# Editing an antibody Fv against an AlpA family transcriptional regulator

The target was an AlpA family transcriptional regulator from Micromonosporaceae, or possibly one domain of it.

Target sequence: MGLASAGMNNVVLVGAAEIRSWLRVSRQRAYQLISRDDFPEPYQVLRMGKVWDLAEVERWMRVHRPNDAGRVKP

Starting Fv, numbered sequentially along each chain: VH: QVQLQQPGTELVNPGASLKMSCKTSGYTFTNYYIHWVKQTPGQGLEWIGAINPEGGGASYSQKFKGKATLTTDTSSSTAYMQLSSLTSEDSAVYYCARREVPKGDYWGQGTSVTVSS VL: QIVLTQSPSSLAVSVGEKVTLSCKSSQSLLLPFYNKNYLAWYQQKSGRSPKLLLHWASTRASGVPDRFTGSGSGTDFTLTISSVKAEDLAVYYCQQTYEHPRTFGGGTKLEIK

Structure prediction before any mutation:
Amino acid sequence: MGLASAGMNNVVLVGAAEIRSWLRVSRQRAYQLISRDDFPEPYQVLRMGKVWDLAEVERWMRVHRPNDAGRVKP
Amino acid sequence: QVQLQQPGTELVNPGASLKMSCKTSGYTFTNYYIHWVKQTPGQGLEWIGAINPEGGGASYSQKFKGKATLTTDTSSSTAYMQLSSLTSEDSAVYYCARREVPKGDYWGQGTSVTVSS
Amino acid sequence: QIVLTQSPSSLAVSVGEKVTLSCKSSQSLLLPFYNKNYLAWYQQKSGRSPKLLLHWASTRASGVPDRFTGSGSGTDFTLTISSVKAEDLAVYYCQQTYEHPRTFGGGTKLEIK
Repeated sequence: MGLASAGMNNVVLVGAAEIRSWLRVSRQRAYQLISRDDFPEPYQVLRMGKVWDLAEVERWMRVHRPNDAGRVKP
Repeated sequence: QVQLQQPGTELVNPGASLKMSCKTSGYTFTNYYIHWVKQTPGQGLEWIGAINPEGGGASYSQKFKGKATLTTDTSSSTAYMQLSSLTSEDSAVYYCARREVPKGDYWGQGTSVTVSS
Repeated sequence: QIVLTQSPSSLAVSVGEKVTLSCKSSQSLLLPFYNKNYLAWYQQKSGRSPKLLLHWASTRASGVPDRFTGSGSGTDFTLTISSVKAEDLAVYYCQQTYEHPRTFGGGTKLEIK
């Protein structure tokens, strides 16, 4: 467990760069994964791009990329 | 202003196919998924599926696989749902919706589909 | 798929009364590491599309009055309206956002005496 396990309904938001860093893939490959129909939908879109809820991204990675999921952190 | 516009009513024959639209405006179409929801008169809501306009990937409830097909047209900022082999059980109101968690959801007004004859 | 059971199916109350609506899930909607429950509440007035009231069980959407509160965790969830207004006449649905396919409860119809 690499994340705050005792938190409440806190929102920690992450962008594509964080996700790519955890997956250790090229920008093109990260885009392909983020574009999958089962990847979490964005929490919000900011001027700098899409942001996702960290909790949803980690859950997705534990299912689809279990070897990479331990790197997910705020 | 974010808007999702749907045709108000569709009257169709059994066995036909119907492709209905969800025309969006007021935001960048490819930034958010479009969800589709069925509501039968006097019954609850059923989630049909969702489509990611970035890349066109769609997911479906098992009940609607083979019945519904979700597509998008990025150039017109429009999402589509096609219903095939229509029966009276397909008579319902169909909504499209876009979620934005901090602000809530944006929903179309719904398309009322009646399958007759 | 996850089944949501709402109760009661309908009720009628007077303006100013406290209302408690139940939603029970066939499996836990809790993501334990984050203590986050993937349950939303919707309000639907006759002839209108649904409106999101709450997400993550207890977080109000923008513009939703504070008389609407959500509570519960895991499999048992509650929507409370602390002092009902005439405008609260609607059907209330819960929805799980834990997994695909998303599923809704059967709804609770709230009537005003």

All structures and binding changes described here were predicted computationally, and none was confirmed by measurement.

## The loops facing target D37 and E58

Step 1 introduced heavy-chain Y to T at position 33 and light-chain F to V at position 33, and was predicted to raise binding greatly. Heavy-chain Y33 had hydrogen-bonded to the backbone of target R36 and F39 and rested against E41 and P42. The smaller threonine lay against target D37 and made a backbone hydrogen bond with E41. Light-chain V33 grazed target E58, whereas F33 had lacked a stable contact.

The Fv shifted, gaining heavy-chain contacts along target S35 to D37 while giving up others with E41, Y43 and K50. Less bulk may have allowed a better seating, though neither edit was tested alone. Both were carried forward.

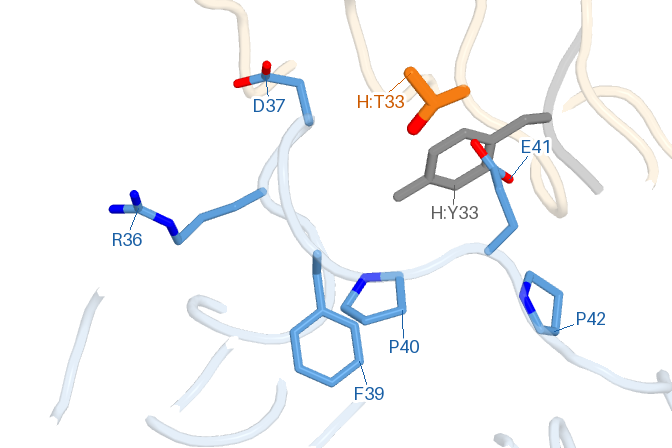
Heavy-chain Y to T at position 33, with the old side chain gray, the new one orange, and target residues including R36, D37, E41 and P42 blue. The close-ups each come from a single predicted structure, whose polar contacts are dashed; some don't hold up in repeat predictions, and the text doesn't count them.

Step 2, heavy-chain E to R at position 54 with light-chain H to R at position 100, sent predicted affinity sharply down. Heavy-chain E54 had hydrogen-bonded to target Y31, and light-chain H100 to target D37. Long, positive arginines may have disrupted these bonds, but the complex could not be modelled reliably.

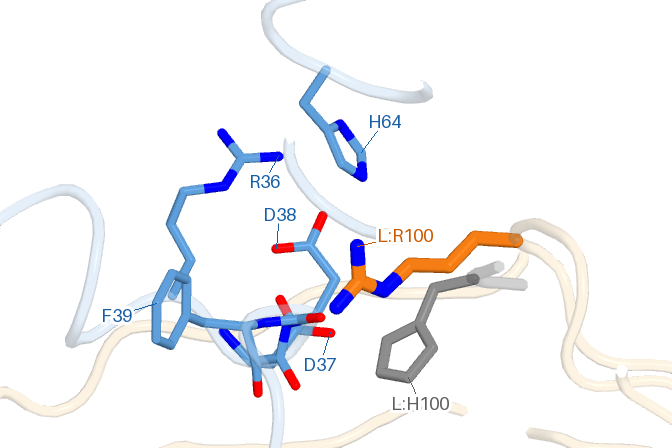
Light-chain H to R at position 100, overlaid on the earlier pose near target D37 and D38.

Had the binder taken on step 3, heavy-chain G to K at position 55 and light-chain Y to I at position 34, the expected result would have been a large loss of binding. Heavy-chain G55 had only brushed target S35, while light-chain Y34 had packed against target A55 and E58 and hydrogen-bonded to E58. Isoleucine cannot make that side-chain bond, although no dependable structure emerged to show the new contacts.

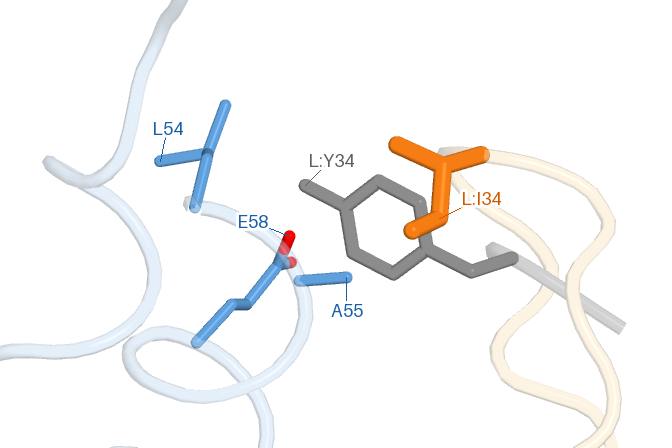
Light-chain Y to I at position 34, with target L54, A55 and E58.

In step 4, adding heavy-chain G to S at position 57 and light-chain Y to F at position 38 was predicted to make binding tighter. Where glycine had made only glancing contact, serine packed against target R36 and hydrogen-bonded to both the backbone and side chain of D37. Light-chain F38 gave up tyrosine's hydrogen bond to target E56 but still lay against E56 and R59.

Elsewhere, heavy-chain H35 regained a hydrogen bond to target E41, and the light chain gained packing against target L54 and D53. These gains plausibly outweighed a few lost heavy-chain contacts, and both edits joined the best design so far.

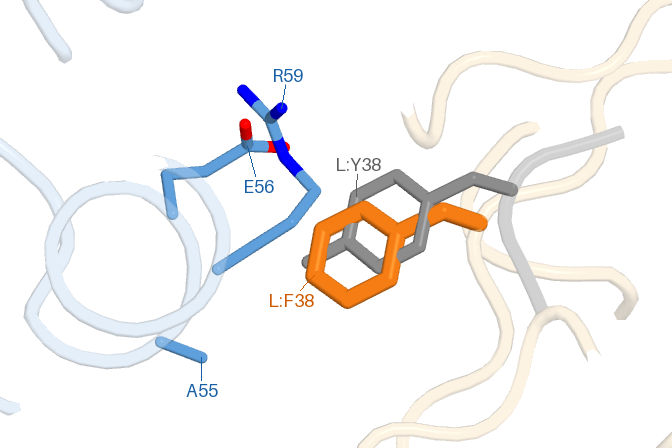
Light-chain Y to F at position 38, with target A55, E56 and R59.

## Heavy-chain CDR2 and the light-chain contacts around target R59

There was reason to expect weaker binding from step 5, heavy-chain E to K at position 54 and light-chain T to W at position 97. Lysine stayed against target Y31 but lost glutamate's hydrogen bond to it. Light-chain W97 gained a hydrogen bond to target E56, yet light-chain W56 lost its own, suggesting that the large ring disturbed its neighbours.

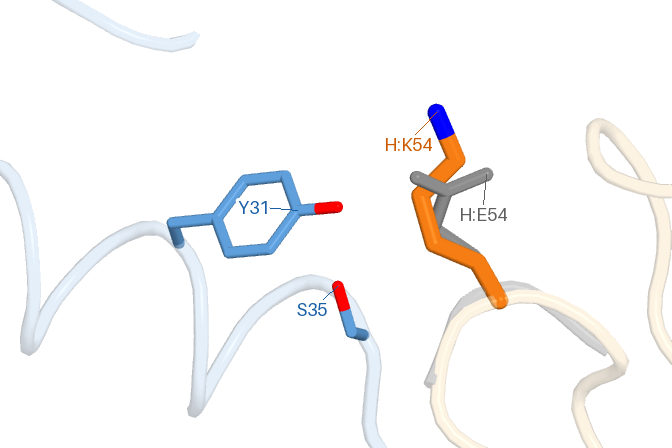
Heavy-chain E to K at position 54, with target Y31 and S35.

After step 6, heavy-chain R to K at position 99 and light-chain Y to N at position 98, computed affinity stood below that of the best design so far. Lysine preserved the packing against target E41. Asparagine still touched target R59, but lacked tyrosine's backbone hydrogen bond there and its reach to V63, a possible source of the loss.

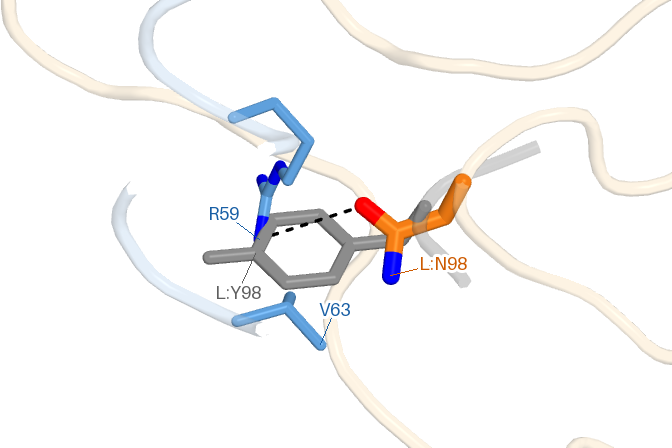
Light-chain Y to N at position 98, with target R59 and V63.

Step 7 introduced heavy-chain N to L at position 52 and light-chain Y to W at position 34, and was predicted to lower binding greatly. Heavy-chain N52 had hydrogen-bonded to the backbone of target S35 and R36. Leucine lacks that amide, and tryptophan lacks the hydroxyl suited to target E58. Either could have mattered, but the variant's placement was uncertain.

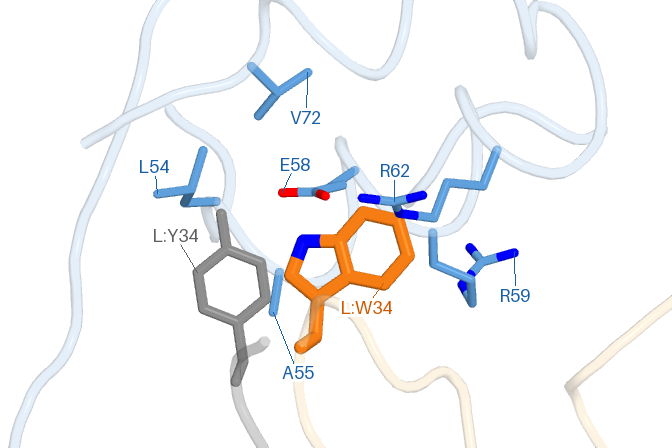
Light-chain Y to W at position 34, overlaid on the earlier pose near target L54, A55 and E58.

Step 8, heavy-chain S to Q at position 57 and A to I at position 58, moved predicted affinity down. Glutamine kept the packing against target R36 but lost both hydrogen bonds to D37, which apparently suited the shorter serine. Isoleucine, like alanine, only skimmed target D37.

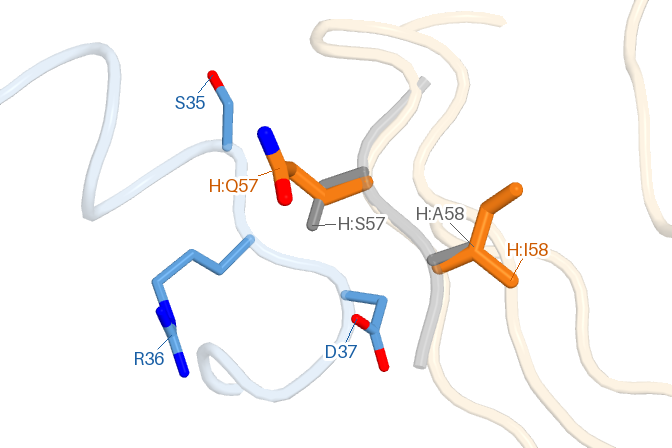
Heavy-chain S to Q at position 57 and A to I at position 58, with target S35, R36 and D37.

Had the binder taken on step 9, heavy-chain E to D at position 54 and light-chain F to Y at position 38, the modelled result would have been a large loss of binding. Aspartate still hydrogen-bonded to target Y31 but no longer touched S35, and tyrosine restored the bond to target E56. However, the contacts with target E41, L54 and D53 gained in step 4 disappeared. Those wider losses may have outweighed the extra hydrogen bond.

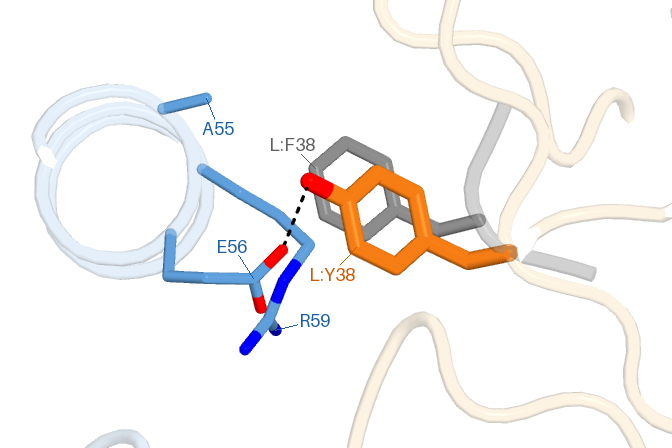
Light-chain F to Y at position 38, with target A55, E56 and R59.

In step 10, adding heavy-chain A to Y at position 50 and light-chain Y to G at position 34 was expected to make binding much weaker. No trustworthy pose was found. Glycine removed the ring that had covered target L54, A55 and E58, while the new tyrosine may have crowded target D37, which alanine had scarcely reached.

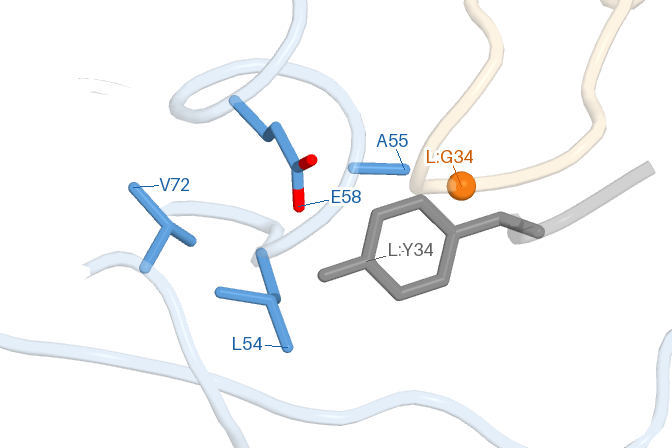
Light-chain Y to G at position 34, overlaid on the earlier pose near target L54, A55 and E58.

Step 11, heavy-chain N to F at position 52 and light-chain Y to V at position 34, gave reason to expect far weaker binding. The complex again could not be placed with confidence. Both replacements were nonpolar, so the hydrogen bonds to target S35, R36 and E58 were presumably forfeited.

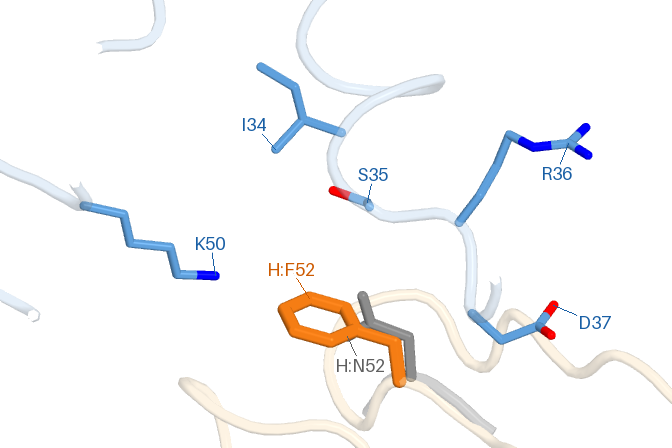
Heavy-chain N to F at position 52, overlaid on the earlier pose near target S35, R36 and D37.

After step 12, light-chain Y to F at position 98 and H to Y at position 100, predicted affinity stood about level with that of the best design so far. Phenylalanine retained the contacts with target R59 and V63, suggesting that the hydroxyl was dispensable. Light-chain Y100 packed against target D37 and D38 as histidine had, with its hydrogen bond moving to the D37 backbone. Neither edit was kept.

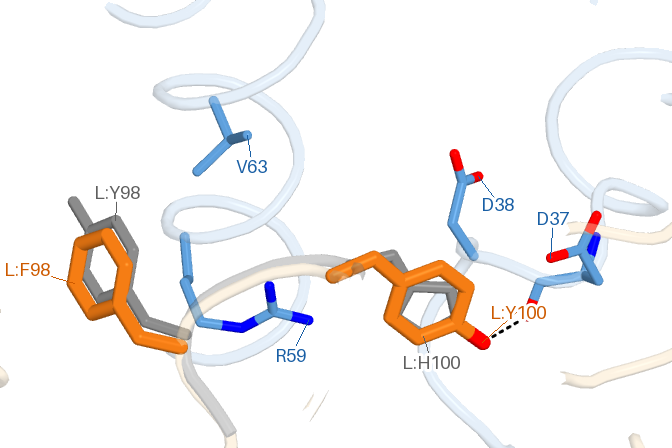
Light-chain Y to F at position 98 and H to Y at position 100, with target D37, D38, R59 and V63.

## The CDR1 loops and their neighbours

Step 13 introduced heavy-chain E to Y at position 54 and light-chain L to K at position 31, and was predicted to lower binding steeply. It put a bulky ring where glutamate had bonded to target Y31, and a charge where leucine had rested against target A55, E58 and R59. Crowding or repulsion was possible, but there was no reliable model to check.

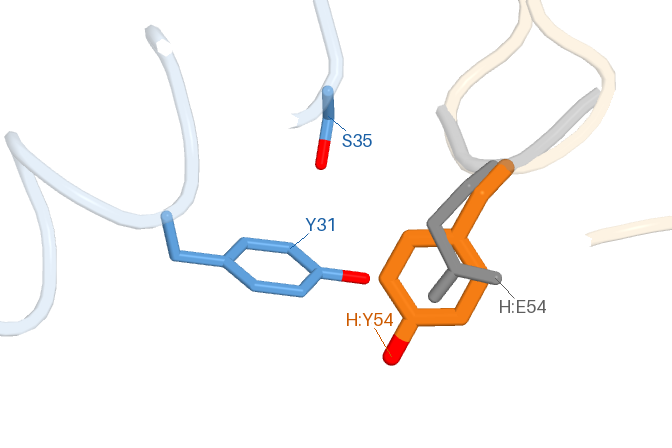
Heavy-chain E to Y at position 54, overlaid on the earlier pose near target Y31 and S35.

Step 14, heavy-chain Y to H at position 32 and I to P at position 51, sent computed affinity far down and left the pose unresolved. Heavy-chain Y32 had packed against target P42 and V45, which a smaller, more polar ring might cover poorly. Heavy-chain I51 had hardly met the target, but proline could have distorted the backbone beside heavy-chain N52.

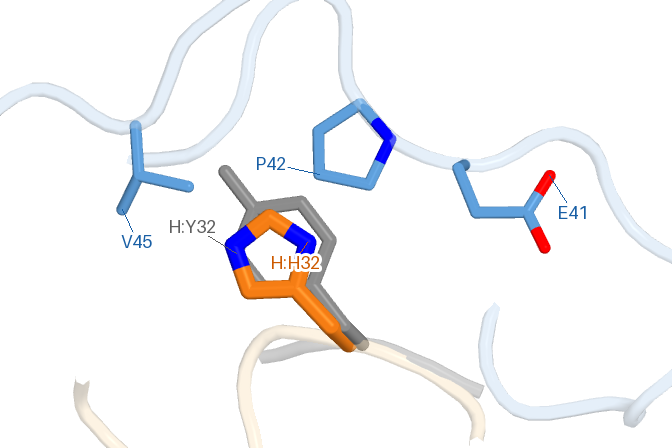
Heavy-chain Y to H at position 32, overlaid on the earlier pose near target E41, P42 and V45.

In step 15, adding light-chain V to S at position 33 and K to R at position 36 was expected to make binding tighter. Serine turned valine's faint contact with target E58 into a hydrogen bond. Arginine kept lysine's salt bridge with target D53 and added hydrogen bonds to N9 and the N10 backbone, probably because its broad guanidinium group can serve several partners. Light-chain W56 also gained contacts with target N9 and V11, although light-chain L31 lost touch with target R59. Both edits were carried forward.

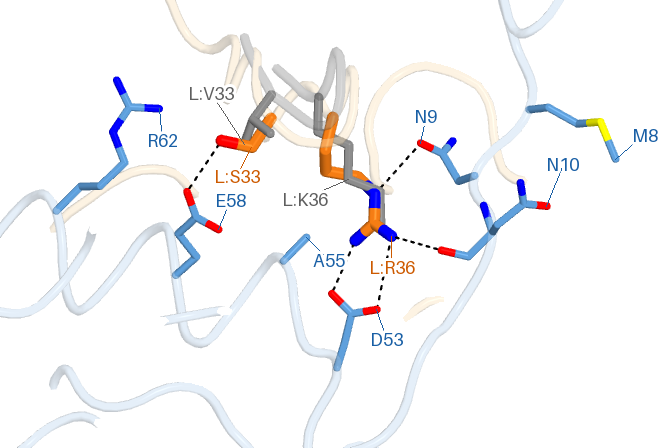
Light-chain K to R at position 36 and V to S at position 33, with target N9, N10, D53 and E58.

Step 16, heavy-chain T to W at position 33 and light-chain Y to L at position 34, gave reason to expect much weaker binding. Tryptophan packed more fully against target D37 and E41, and salt bridges formed elsewhere with target K50 and E56. But leucine lost tyrosine's hold on target E58, and heavy-chain Y32 came away from target P42 and V45. The new contacts apparently could not compensate.

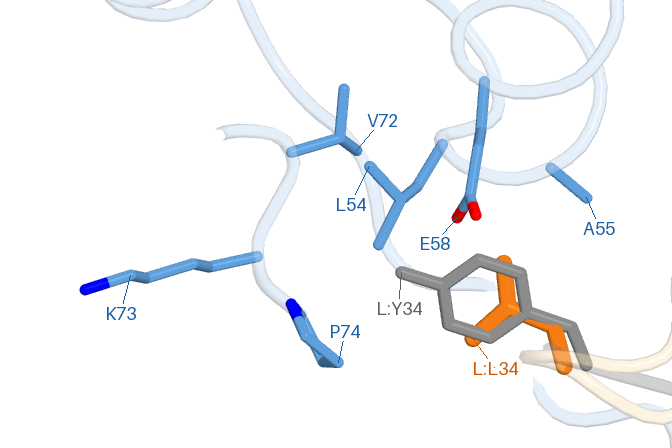
Light-chain Y to L at position 34, with target L54, A55 and E58.

After step 17, heavy-chain N to D at position 31 and light-chain T to I at position 97, modelled affinity stood roughly level with that of the best design so far. Aspartate packed against target V45 and K50 like asparagine, without gaining a salt bridge, and isoleucine remained at the fringe of target R59. Neither edit was kept.

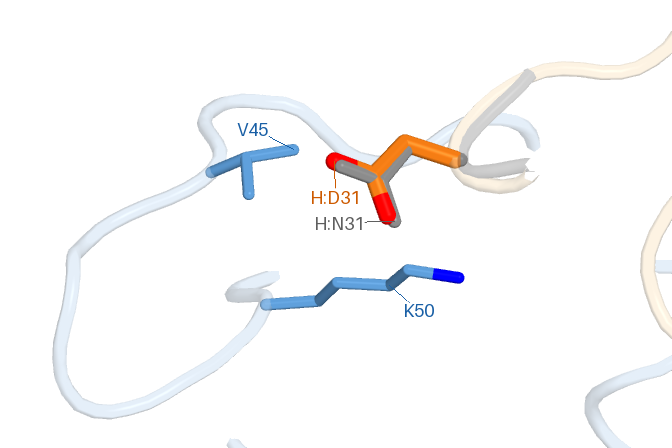
Heavy-chain N to D at position 31, with target V45 and K50.

## The whole interface

The best design came from step 15, with a confidently modelled interface and far better predicted binding than the start. It carried heavy-chain T33 and S57 and light-chain S33, R36 and F38.

Final Fv: VH: QVQLQQPGTELVNPGASLKMSCKTSGYTFTNYTIHWVKQTPGQGLEWIGAINPEGGSASYSQKFKGKATLTTDTSSSTAYMQLSSLTSEDSAVYYCARREVPKGDYWGQGTSVTVSS VL: QIVLTQSPSSLAVSVGEKVTLSCKSSQSLLLPSYNRNFLAWYQQKSGRSPKLLLHWASTRASGVPDRFTGSGSGTDFTLTISSVKAEDLAVYYCQQTYEHPRTFGGGTKLEIK

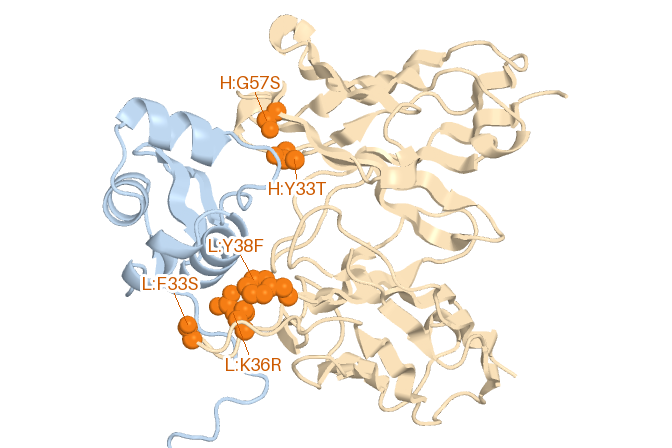
The final complex, with the target pale blue, the binder pale orange and side chains that differ from the start as orange spheres.

Because edits came in pairs, preferences at single positions remain inferences. On the heavy chain, the predictions favored a small T33, polar N52 and S57 to hydrogen-bond along target S35 to D37, E54 beside target Y31, and aromatic Y32 against target P42 and V45.

On the light chain, they favored the hydroxyls of S33 and Y34 at target E58, R36 spanning target N9, N10 and D53, and aromatic rings at positions 38 and 98 against target R59. Unedited residues also carried the modelled interface: light-chain W56 lay across target N9, V11, D53 and E56, while heavy-chain H35 and light-chain R102 held target E41.

The predictions disfavored every variant that replaced light-chain Y34, heavy-chain N52 or heavy-chain E54. They also argued for avoiding bulky rings at heavy-chain positions 33 and 50, proline at 51, and a longer side chain at 57.